# Antibody mutations at the interface with Baseplate protein X

The target is Baseplate protein X: MTIYISKEGDQIDDIAYRYYNGMPGAYEAVLKANRGLSSRPHPLEAGVEIQLPPLEPPAETQEINLWD

The starting antibody Fv, with VH and VL each numbered sequentially: VH: QVQLVESGGGVVRPGRSLRLSCAASGFTLSDNFMNWVRQAPGKGLEWVAYISAKGDIIYYRDSVKGRFTISRDDSKNTLYLQMNSLRTEDTAVYYCARGEGVPYRDGFYKYIMDVWGLGTTVTVSS VL: DIVMTQSPLSLSVTPGEPASISCRSSQSLVDPRGNNELDWYLQKPGHSPQLLIYLASNRFSGVPDRFSGSGSGTEYTLKISRVEAEDVGVYYCMQGTQFPLTFGQGTKLEIK

This is the structural model for those sequences.
Amino acid sequence: MTIYISKEGDQIDDIAYRYYNGMPGAYEAVLKANRGLSSRPHPLEAGVEIQLPPLEPPAETQEINLWD
Amino acid sequence: QVQLVESGGGVVRPGRSLRLSCAASGFTLSDNFMNWVRQAPGKGLEWVAYISAKGDIIYYRDSVKGRFTISRDDSKNTLYLQMNSLRTEDTAVYYCARGEGVPYRDGFYKYIMDVWGLGTTVTVSS
Amino acid sequence: DIVMTQSPLSLSVTPGEPASISCRSSQSLVDPRGNNELDWYLQKPGHSPQLLIYLASNRFSGVPDRFSGSGSGTEYTLKISRVEAEDVGVYYCMQGTQFPLTFGQGTKLEIK
């Protein structure tokens, strides 16, 4: 489990880029795992805890998920 | 000396509630992520719940979601687990575990459960 | 959920001899930065668990150097170079990549 503690002036997209090496879907995954993060003032203040979840592999059960 | 001491366990019937406490000493709880982990009699370890240092990020295992509530009161240096609608499969020793961050790069931390409490026993039986 | 599978489930070792415990995960435990998010715990009889190894290969503070961890991806190994009487207990691997955090079934180490 990896956590980032923000510094004054940090931006979420830069944090996601630095951790995930530019993998697609990183920014969205970070926002999904950190409820309310997108609503915080930007750039971030210092000391904000940001969960960095594993990125989900491409779904092979996509048809099942679409039915729900 | 860093220590975690759980309390609040007991014997209860299915459908009842218990509140577990985990008292921290030798460190400030507000600096740490916290976990509850349980162990059924004769079985292995099972993670139950997680709460972030600020208390704003919470996860539960699916089997307890909606029934258990993890919380912290940093003024009392204490972690809680409110357990409602208890079932026989919730019978276990419950441990609290401190999540300590080890820094590895530019503000990134890996979390480890470095300090475990002594455990408190919960028995749910008819 | 990531399933963690240990082998053997029980191990009986003559004091002074080596021991080896395997742990396999149902999916890779490698994070985007190349870290293997696999921890090892020991639960001695009548005690709570204690951390031995984190991130596959790092010994936790105070853990004797006869304990070592290795592996990557989906396969990991804990080795004890010379088993001592105080090493008796149940060893658990745990994945730290995602919630729910999941443990292996445990490997009971006994002295023969």

All structures and binding outcomes here are computer predictions, ranked by a model's interface score rather than measured.

## CDR-H3 and the target's N-terminus

Candidate 1, VH Lys110→Tyr + VH Tyr111→Leu, is far superior to the starting design by the score. VH Lys110 hydrogen-bonds to target Thr2, whereas the tyrosine rests against target Met1, and VH Tyr104 takes up a bond to Thr2. VH Leu111 keeps the backbone hydrogen bond to target Met1 and adds packing against Ile3. Covering these hydrophobic side chains plausibly helps, though neither mutation can be credited alone. Both are carried forward in the baseline, the design against which the next candidate is built and judged.

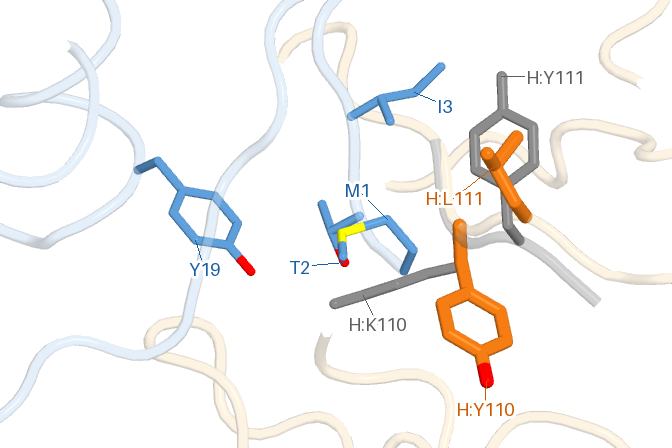
VH Lys110→Tyr + VH Tyr111→Leu near target Met1, Thr2 and Ile3, with old side chains gray, new ones orange and target residues blue. These views use one predicted model apiece and draw its polar contacts as dashes; the text follows the consensus of the predictions, so the two can differ.

Candidate 2, VH Phe108→Ser, is far inferior to the baseline. The phenylalanine lies against target Tyr4, Arg18, Tyr19 and Leu52, a patch that serine only grazes. A small polar side chain probably leaves this largely nonpolar surface uncovered, and CDR-L1 also loses some contact with target Tyr19 and Asn21.

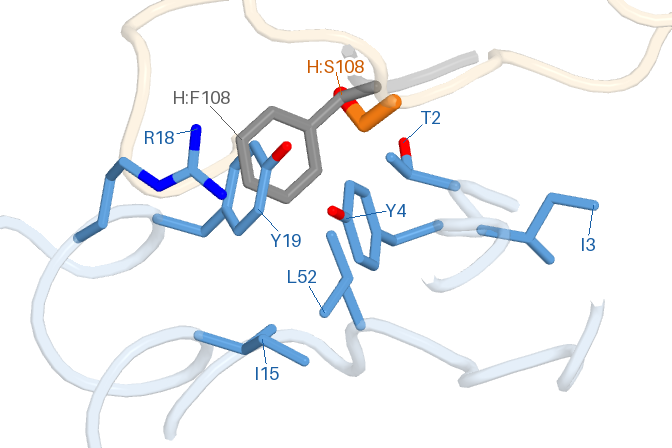
VH Phe108→Ser with target Tyr4, Arg18, Tyr19 and Leu52.

## The VH loops along the target's strands

Candidate 3, VH Phe33→Leu + VH Lys54→Thr, scores about level with the baseline and is not adopted. In CDR-H1, the ring's packing against target Ile3 and Glu49 dwindles to a glancing contact. In CDR-H2, lysine and threonine alike only brush target Gly47. The contacts do not clearly explain why the lost packing costs so little.

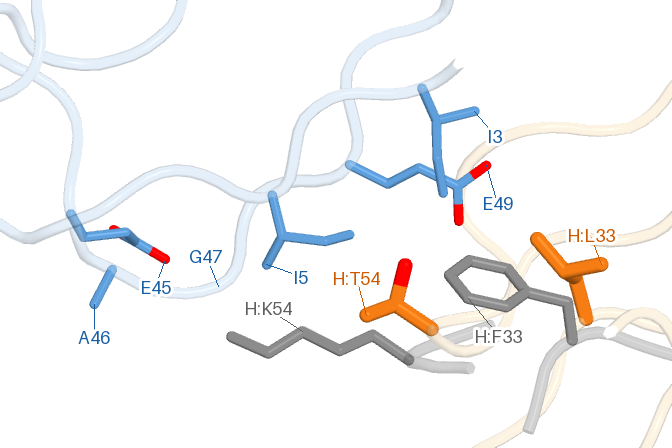
VH Phe33→Leu + VH Lys54→Thr beside target Ile3, Gly47 and Glu49.

By the score, candidate 4, VH Tyr104→Leu + VH Tyr110→Gly, is far inferior. Leucine has no hydroxyl to hydrogen-bond with target Thr2 and hardly reaches it, while glycine has no side chain to lay against target Met1. Both mutations thin the contact with the target's N-terminus, so either could account for the drop.

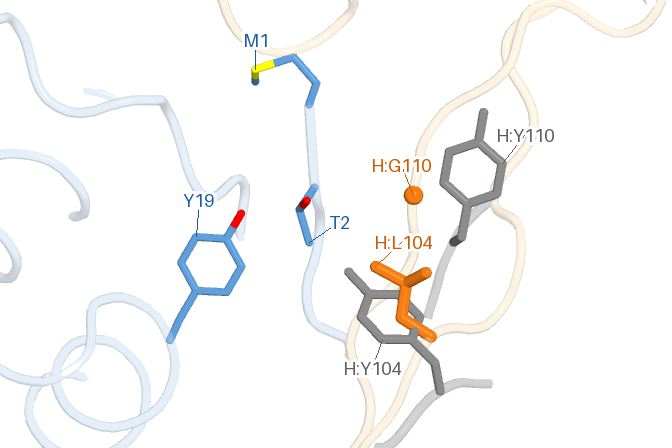
VH Tyr104→Leu + VH Tyr110→Gly near target Met1, Thr2 and Tyr19.

Candidate 5, VH Tyr110→Thr + VL Gly96→Tyr, is also inferior by a wide margin. Threonine gives up the packing on target Met1 and finds no stable partner. In CDR-L3, VL Tyr96 keeps the backbone hydrogen bond that glycine makes to target Met1, but VH Leu111 loses its own. The fit around the methionine appears disturbed, and a new salt bridge from VH Asp106 to target Lys7 does not compensate.

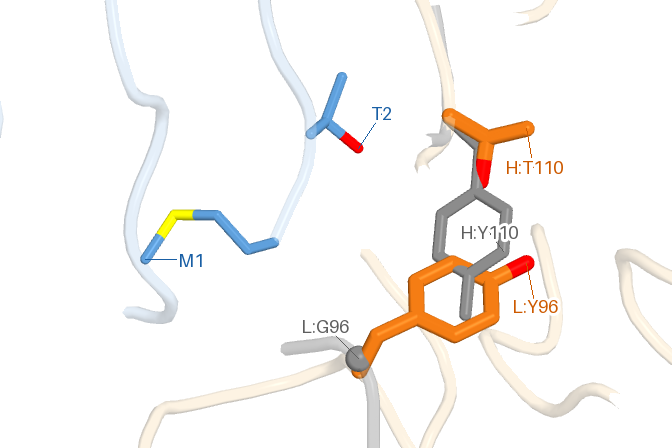
VH Tyr110→Thr + VL Gly96→Tyr with target Met1 and Thr2.

With VH Ile57→His + VH Leu111→Phe, candidate 6 is inferior by the score. Histidine retains isoleucine's contact with target Gln51, reaches Asn34 and hydrogen-bonds to the backbone of Glu49. Phenylalanine meets target Met1 and Ile3 as leucine does. These contacts do not explain the decline, a reminder that added interactions need not improve a design.

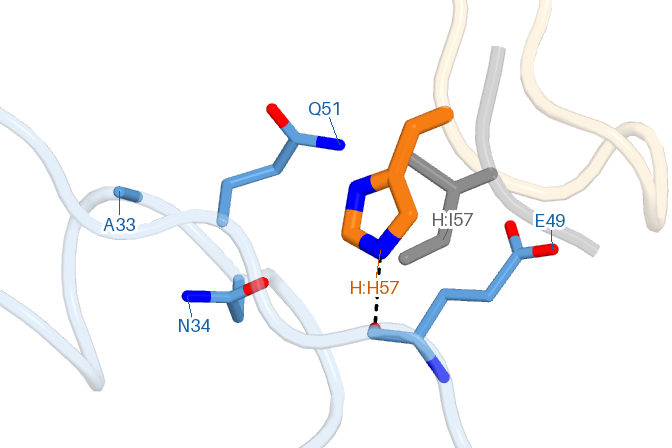
VH Ile57→His beside target Asn34, Glu49 and Gln51.

Candidate 7, VH Tyr104→Asn + VH Tyr110→Gly, ranks as far inferior. Its placement on the target is too uncertain for new contacts to be described. In the baseline, the two tyrosines cover target Thr2 and Met1, so losing that cover is a reasonable but tentative explanation, consistent with candidate 4.

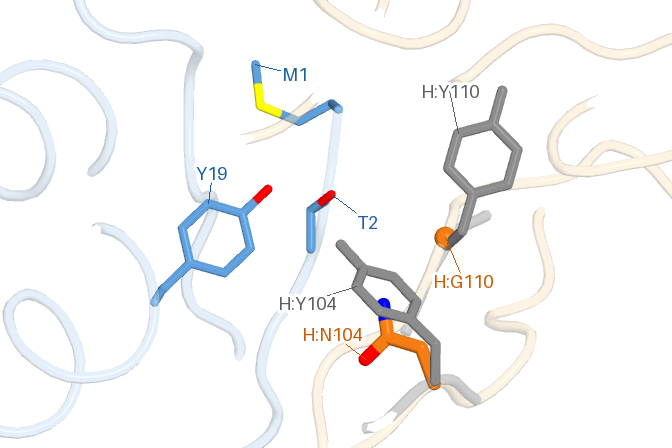
VH Tyr104→Asn + VH Tyr110→Gly with target Met1, Thr2 and Tyr19.

VH Phe108→Trp makes candidate 8 inferior to the baseline. Tryptophan meets the same target residues as phenylalanine: Tyr4, Arg18, Tyr19 and Leu52. The contacts alone therefore give no reason for the loss. Together with the larger drop for serine, the result suggests a site that favors a hydrophobic ring but fits phenylalanine better than the bulkier indole.

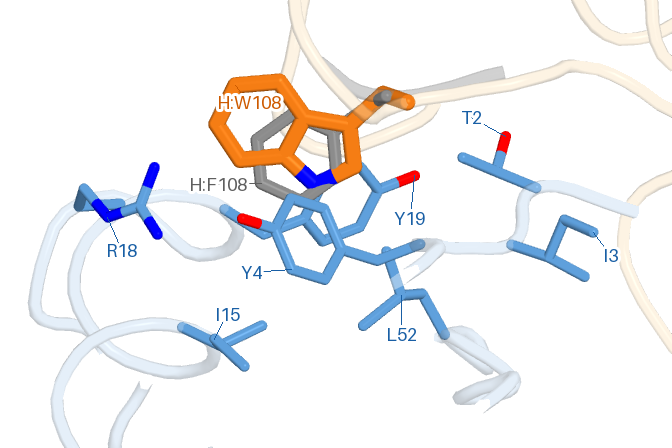
VH Phe108→Trp among target Tyr4, Arg18, Tyr19 and Leu52.

Candidate 9, VH Ile57→Val, is comparable by the score, so candidate 1 remains the baseline. Valine is one carbon smaller but still branched and nonpolar, and it still rests against target Gln51. The extra carbon of isoleucine seems to matter little here.

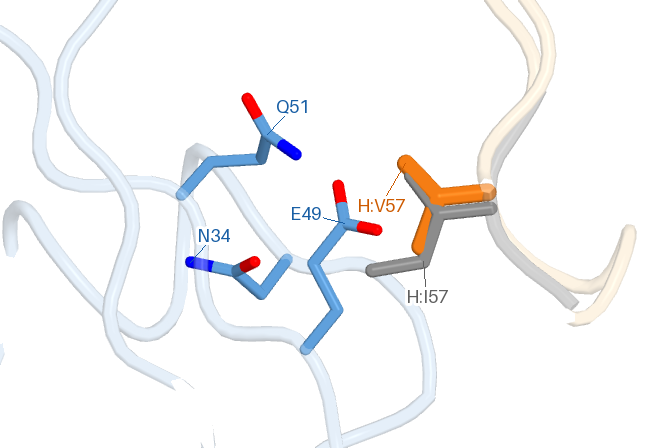
VH Ile57→Val near target Asn34, Glu49 and Gln51.

## CDR-L1 and the surface around target Tyr19

Candidate 10, VH Leu111→Tyr + VL Pro32→Phe, is far inferior by the score. The restored tyrosine keeps leucine's contacts with target Met1 and Ile3, so reaching Ile3 is not unique to leucine. VL Phe32 still lies against target Tyr19 and Tyr20 and extends to Met23, but lacks the backbone hydrogen bond that proline makes to Asn21. The bond from VH Tyr104 to target Thr2 also disappears. Proline's rigidity may hold CDR-L1 in a useful shape, although this pair cannot isolate that effect.

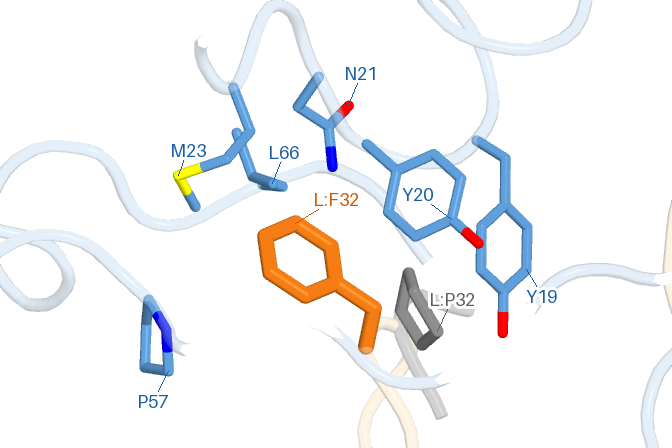
VL Pro32→Phe with target Tyr19, Tyr20, Asn21 and Met23.

Candidate 11, VL Arg33→Leu, is superior by the score and becomes the baseline. Arginine hydrogen-bonds to target Asn21 and the backbone of Arg18 while lying against Tyr19, and leucine keeps only the Tyr19 contact. Elsewhere, VH Asp106 gains a salt bridge to target Lys7, and VH Gly107 a backbone hydrogen bond to target Ile5. A compact nonpolar side chain may suit the tyrosine ring better than a flexible, charged one, whose hydrogen bonds must compete with water.

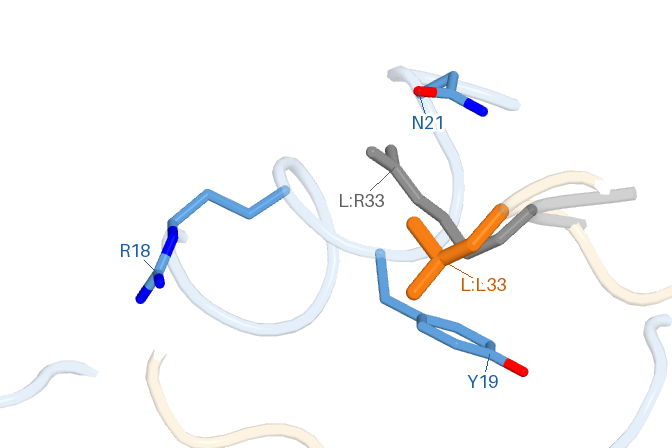
VL Arg33→Leu beside target Arg18, Tyr19 and Asn21.

The score is essentially unchanged for candidate 12, VH Ser52→Asn + VL Glu37→Asn, and neither mutation is kept. VH Asn52 hydrogen-bonds to target Glu49 just as serine does. The shorter VL Asn37 loses glutamate's hydrogen bond to target Thr2 and only skims Met1 and Thr2, which suggests that this bond is dispensable, at least in this pairing.

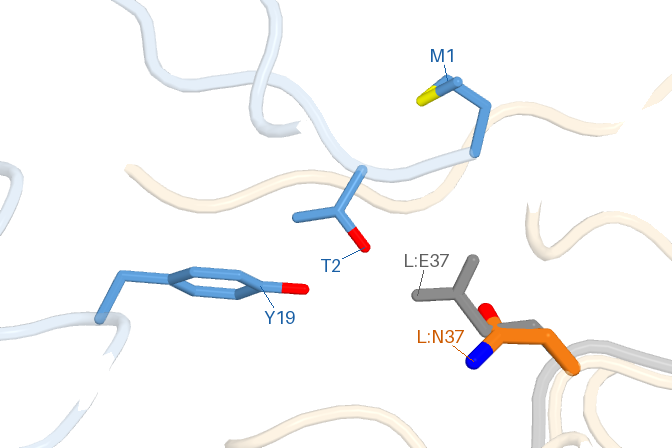
VL Glu37→Asn near target Met1, Thr2 and Tyr19.

## The CDR3 loops and their neighbors

Candidate 13, VH Gly101→Lys + VL Leu101→Tyr, is superior to the baseline, and both mutations are carried forward. Neither original residue has a lasting contact with the target. VH Lys101 now lies against target Ile3 and Ile5, presumably using the hydrocarbon part of its side chain. VL Tyr101 packs against target Met1 and hydrogen-bonds to its backbone. The added cover on the N-terminal segment seems to outweigh a lost bond between VH Tyr104 and target Thr2, though each mutation's share is unknown.

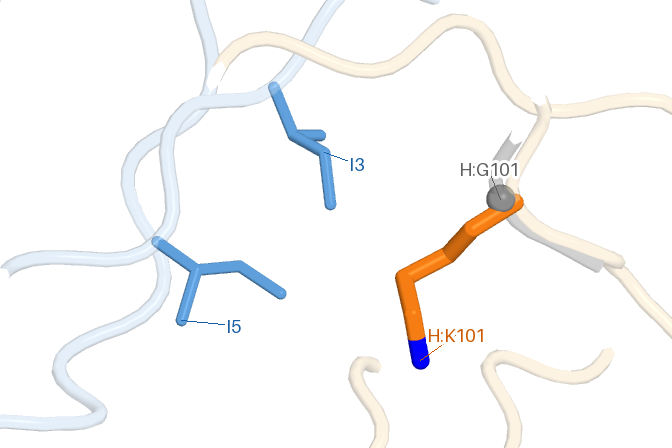
VH Gly101→Lys with target Ile3 and Ile5.

Against this new baseline, candidate 14, VH Tyr59→Met + VL Asp31→Phe, is inferior. Methionine cannot replace tyrosine's hydrogen bond to the backbone of target Ala33. Nearby, VH Tyr50 loses its hold on target Gln51, and VH Ala53 its backbone bond to target Glu49. VL Phe31 packs against target Tyr19, Pro53 and Pro54, whereas aspartate makes only faint contact with the target. The losses along CDR-H2 may exceed that gain.

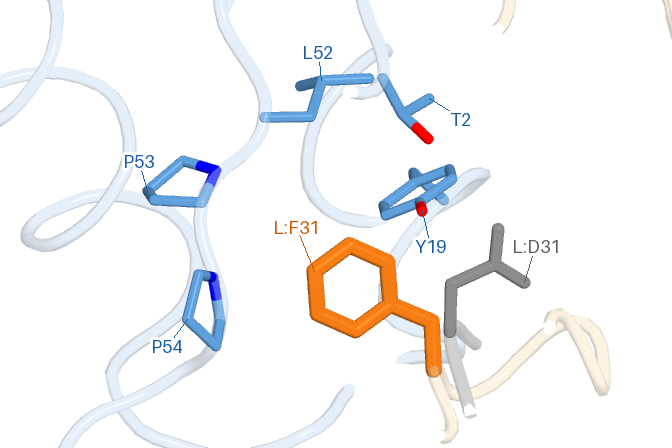
VL Asp31→Phe beside target Tyr19, Pro53 and Pro54.

Candidate 15, VL Pro32→Trp + VL Gly96→Met, is far inferior by the score. Tryptophan keeps the packing on target Tyr19 and Tyr20, reaches Met23 and Leu55, and hydrogen-bonds to the Leu55 backbone, but the bond to Asn21 is lost. VL Met96 keeps its backbone bond to target Met1, while VL Tyr101 loses its own. As in candidate 5, replacing VL Gly96 coincides with a neighbor losing a bond to target Met1, which hints at crowding. The loss of proline could equally be responsible.

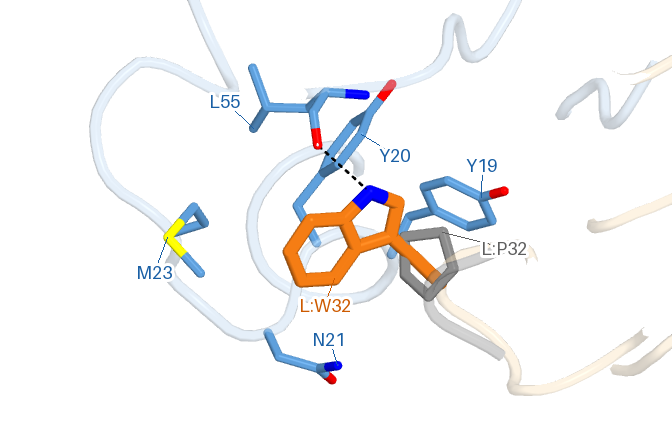
VL Pro32→Trp with target Tyr19, Tyr20, Asn21, Met23 and Leu55.

## The interface as a whole

The best design in the series is candidate 13, which is far superior to the start by the score and has a confidently predicted interface. It carries VH Gly101→Lys + VH Lys110→Tyr + VH Tyr111→Leu + VL Arg33→Leu + VL Leu101→Tyr.

Its sequence is: VH: QVQLVESGGGVVRPGRSLRLSCAASGFTLSDNFMNWVRQAPGKGLEWVAYISAKGDIIYYRDSVKGRFTISRDDSKNTLYLQMNSLRTEDTAVYYCARGEKVPYRDGFYYLIMDVWGLGTTVTVSS VL: DIVMTQSPLSLSVTPGEPASISCRSSQSLVDPLGNNELDWYLQKPGHSPQLLIYLASNRFSGVPDRFSGSGSGTEYTLKISRVEAEDVGVYYCMQGTQFPYTFGQGTKLEIK

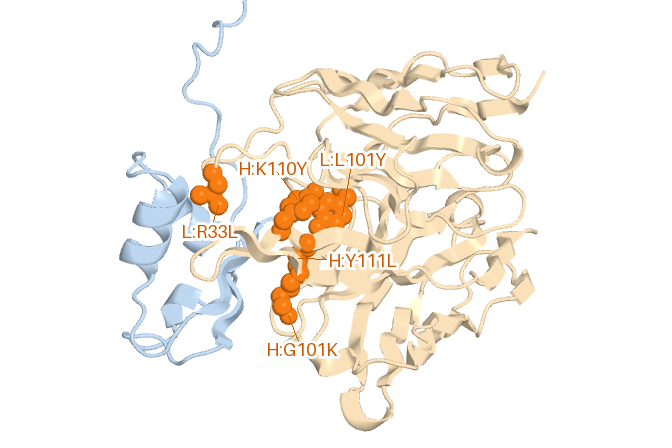
The whole final complex, with the target pale blue, the binder pale orange and side chains that differ from the start as orange spheres.

The predictions favor a binder that pairs with the backbone of the target's N-terminal segment and covers its hydrophobic side chains. VH Gly107, Tyr109 and Leu111 make backbone hydrogen bonds to target Ile5, Ile3 and Met1, respectively. The preferred combination places aromatic rings against target Met1 (VH Tyr110, VL Phe99 and VL Tyr101), VH Tyr104 against target Thr2, and the aliphatic portions of VH Leu111 and VH Lys101 against target Ile3.

Around target Tyr19, single mutations give the clearest evidence: phenylalanine is favored over serine or tryptophan at VH 108, and leucine over arginine at VL 33. In CDR-H2, the best design keeps hydrogen-bonding tyrosines at VH 50 and 59, while either isoleucine or valine serves at VH 57.

The predictions disfavor stripping the rings from CDR-H3. They also disfavor designs with an aromatic residue at VH 111 or bulky replacements for VL Pro32 and VL Gly96, although those warnings rest on paired mutations. Across the series, predicted binding appears to depend more on a close fit around the target's N-terminus and Tyr19 than on extra contacts farther out.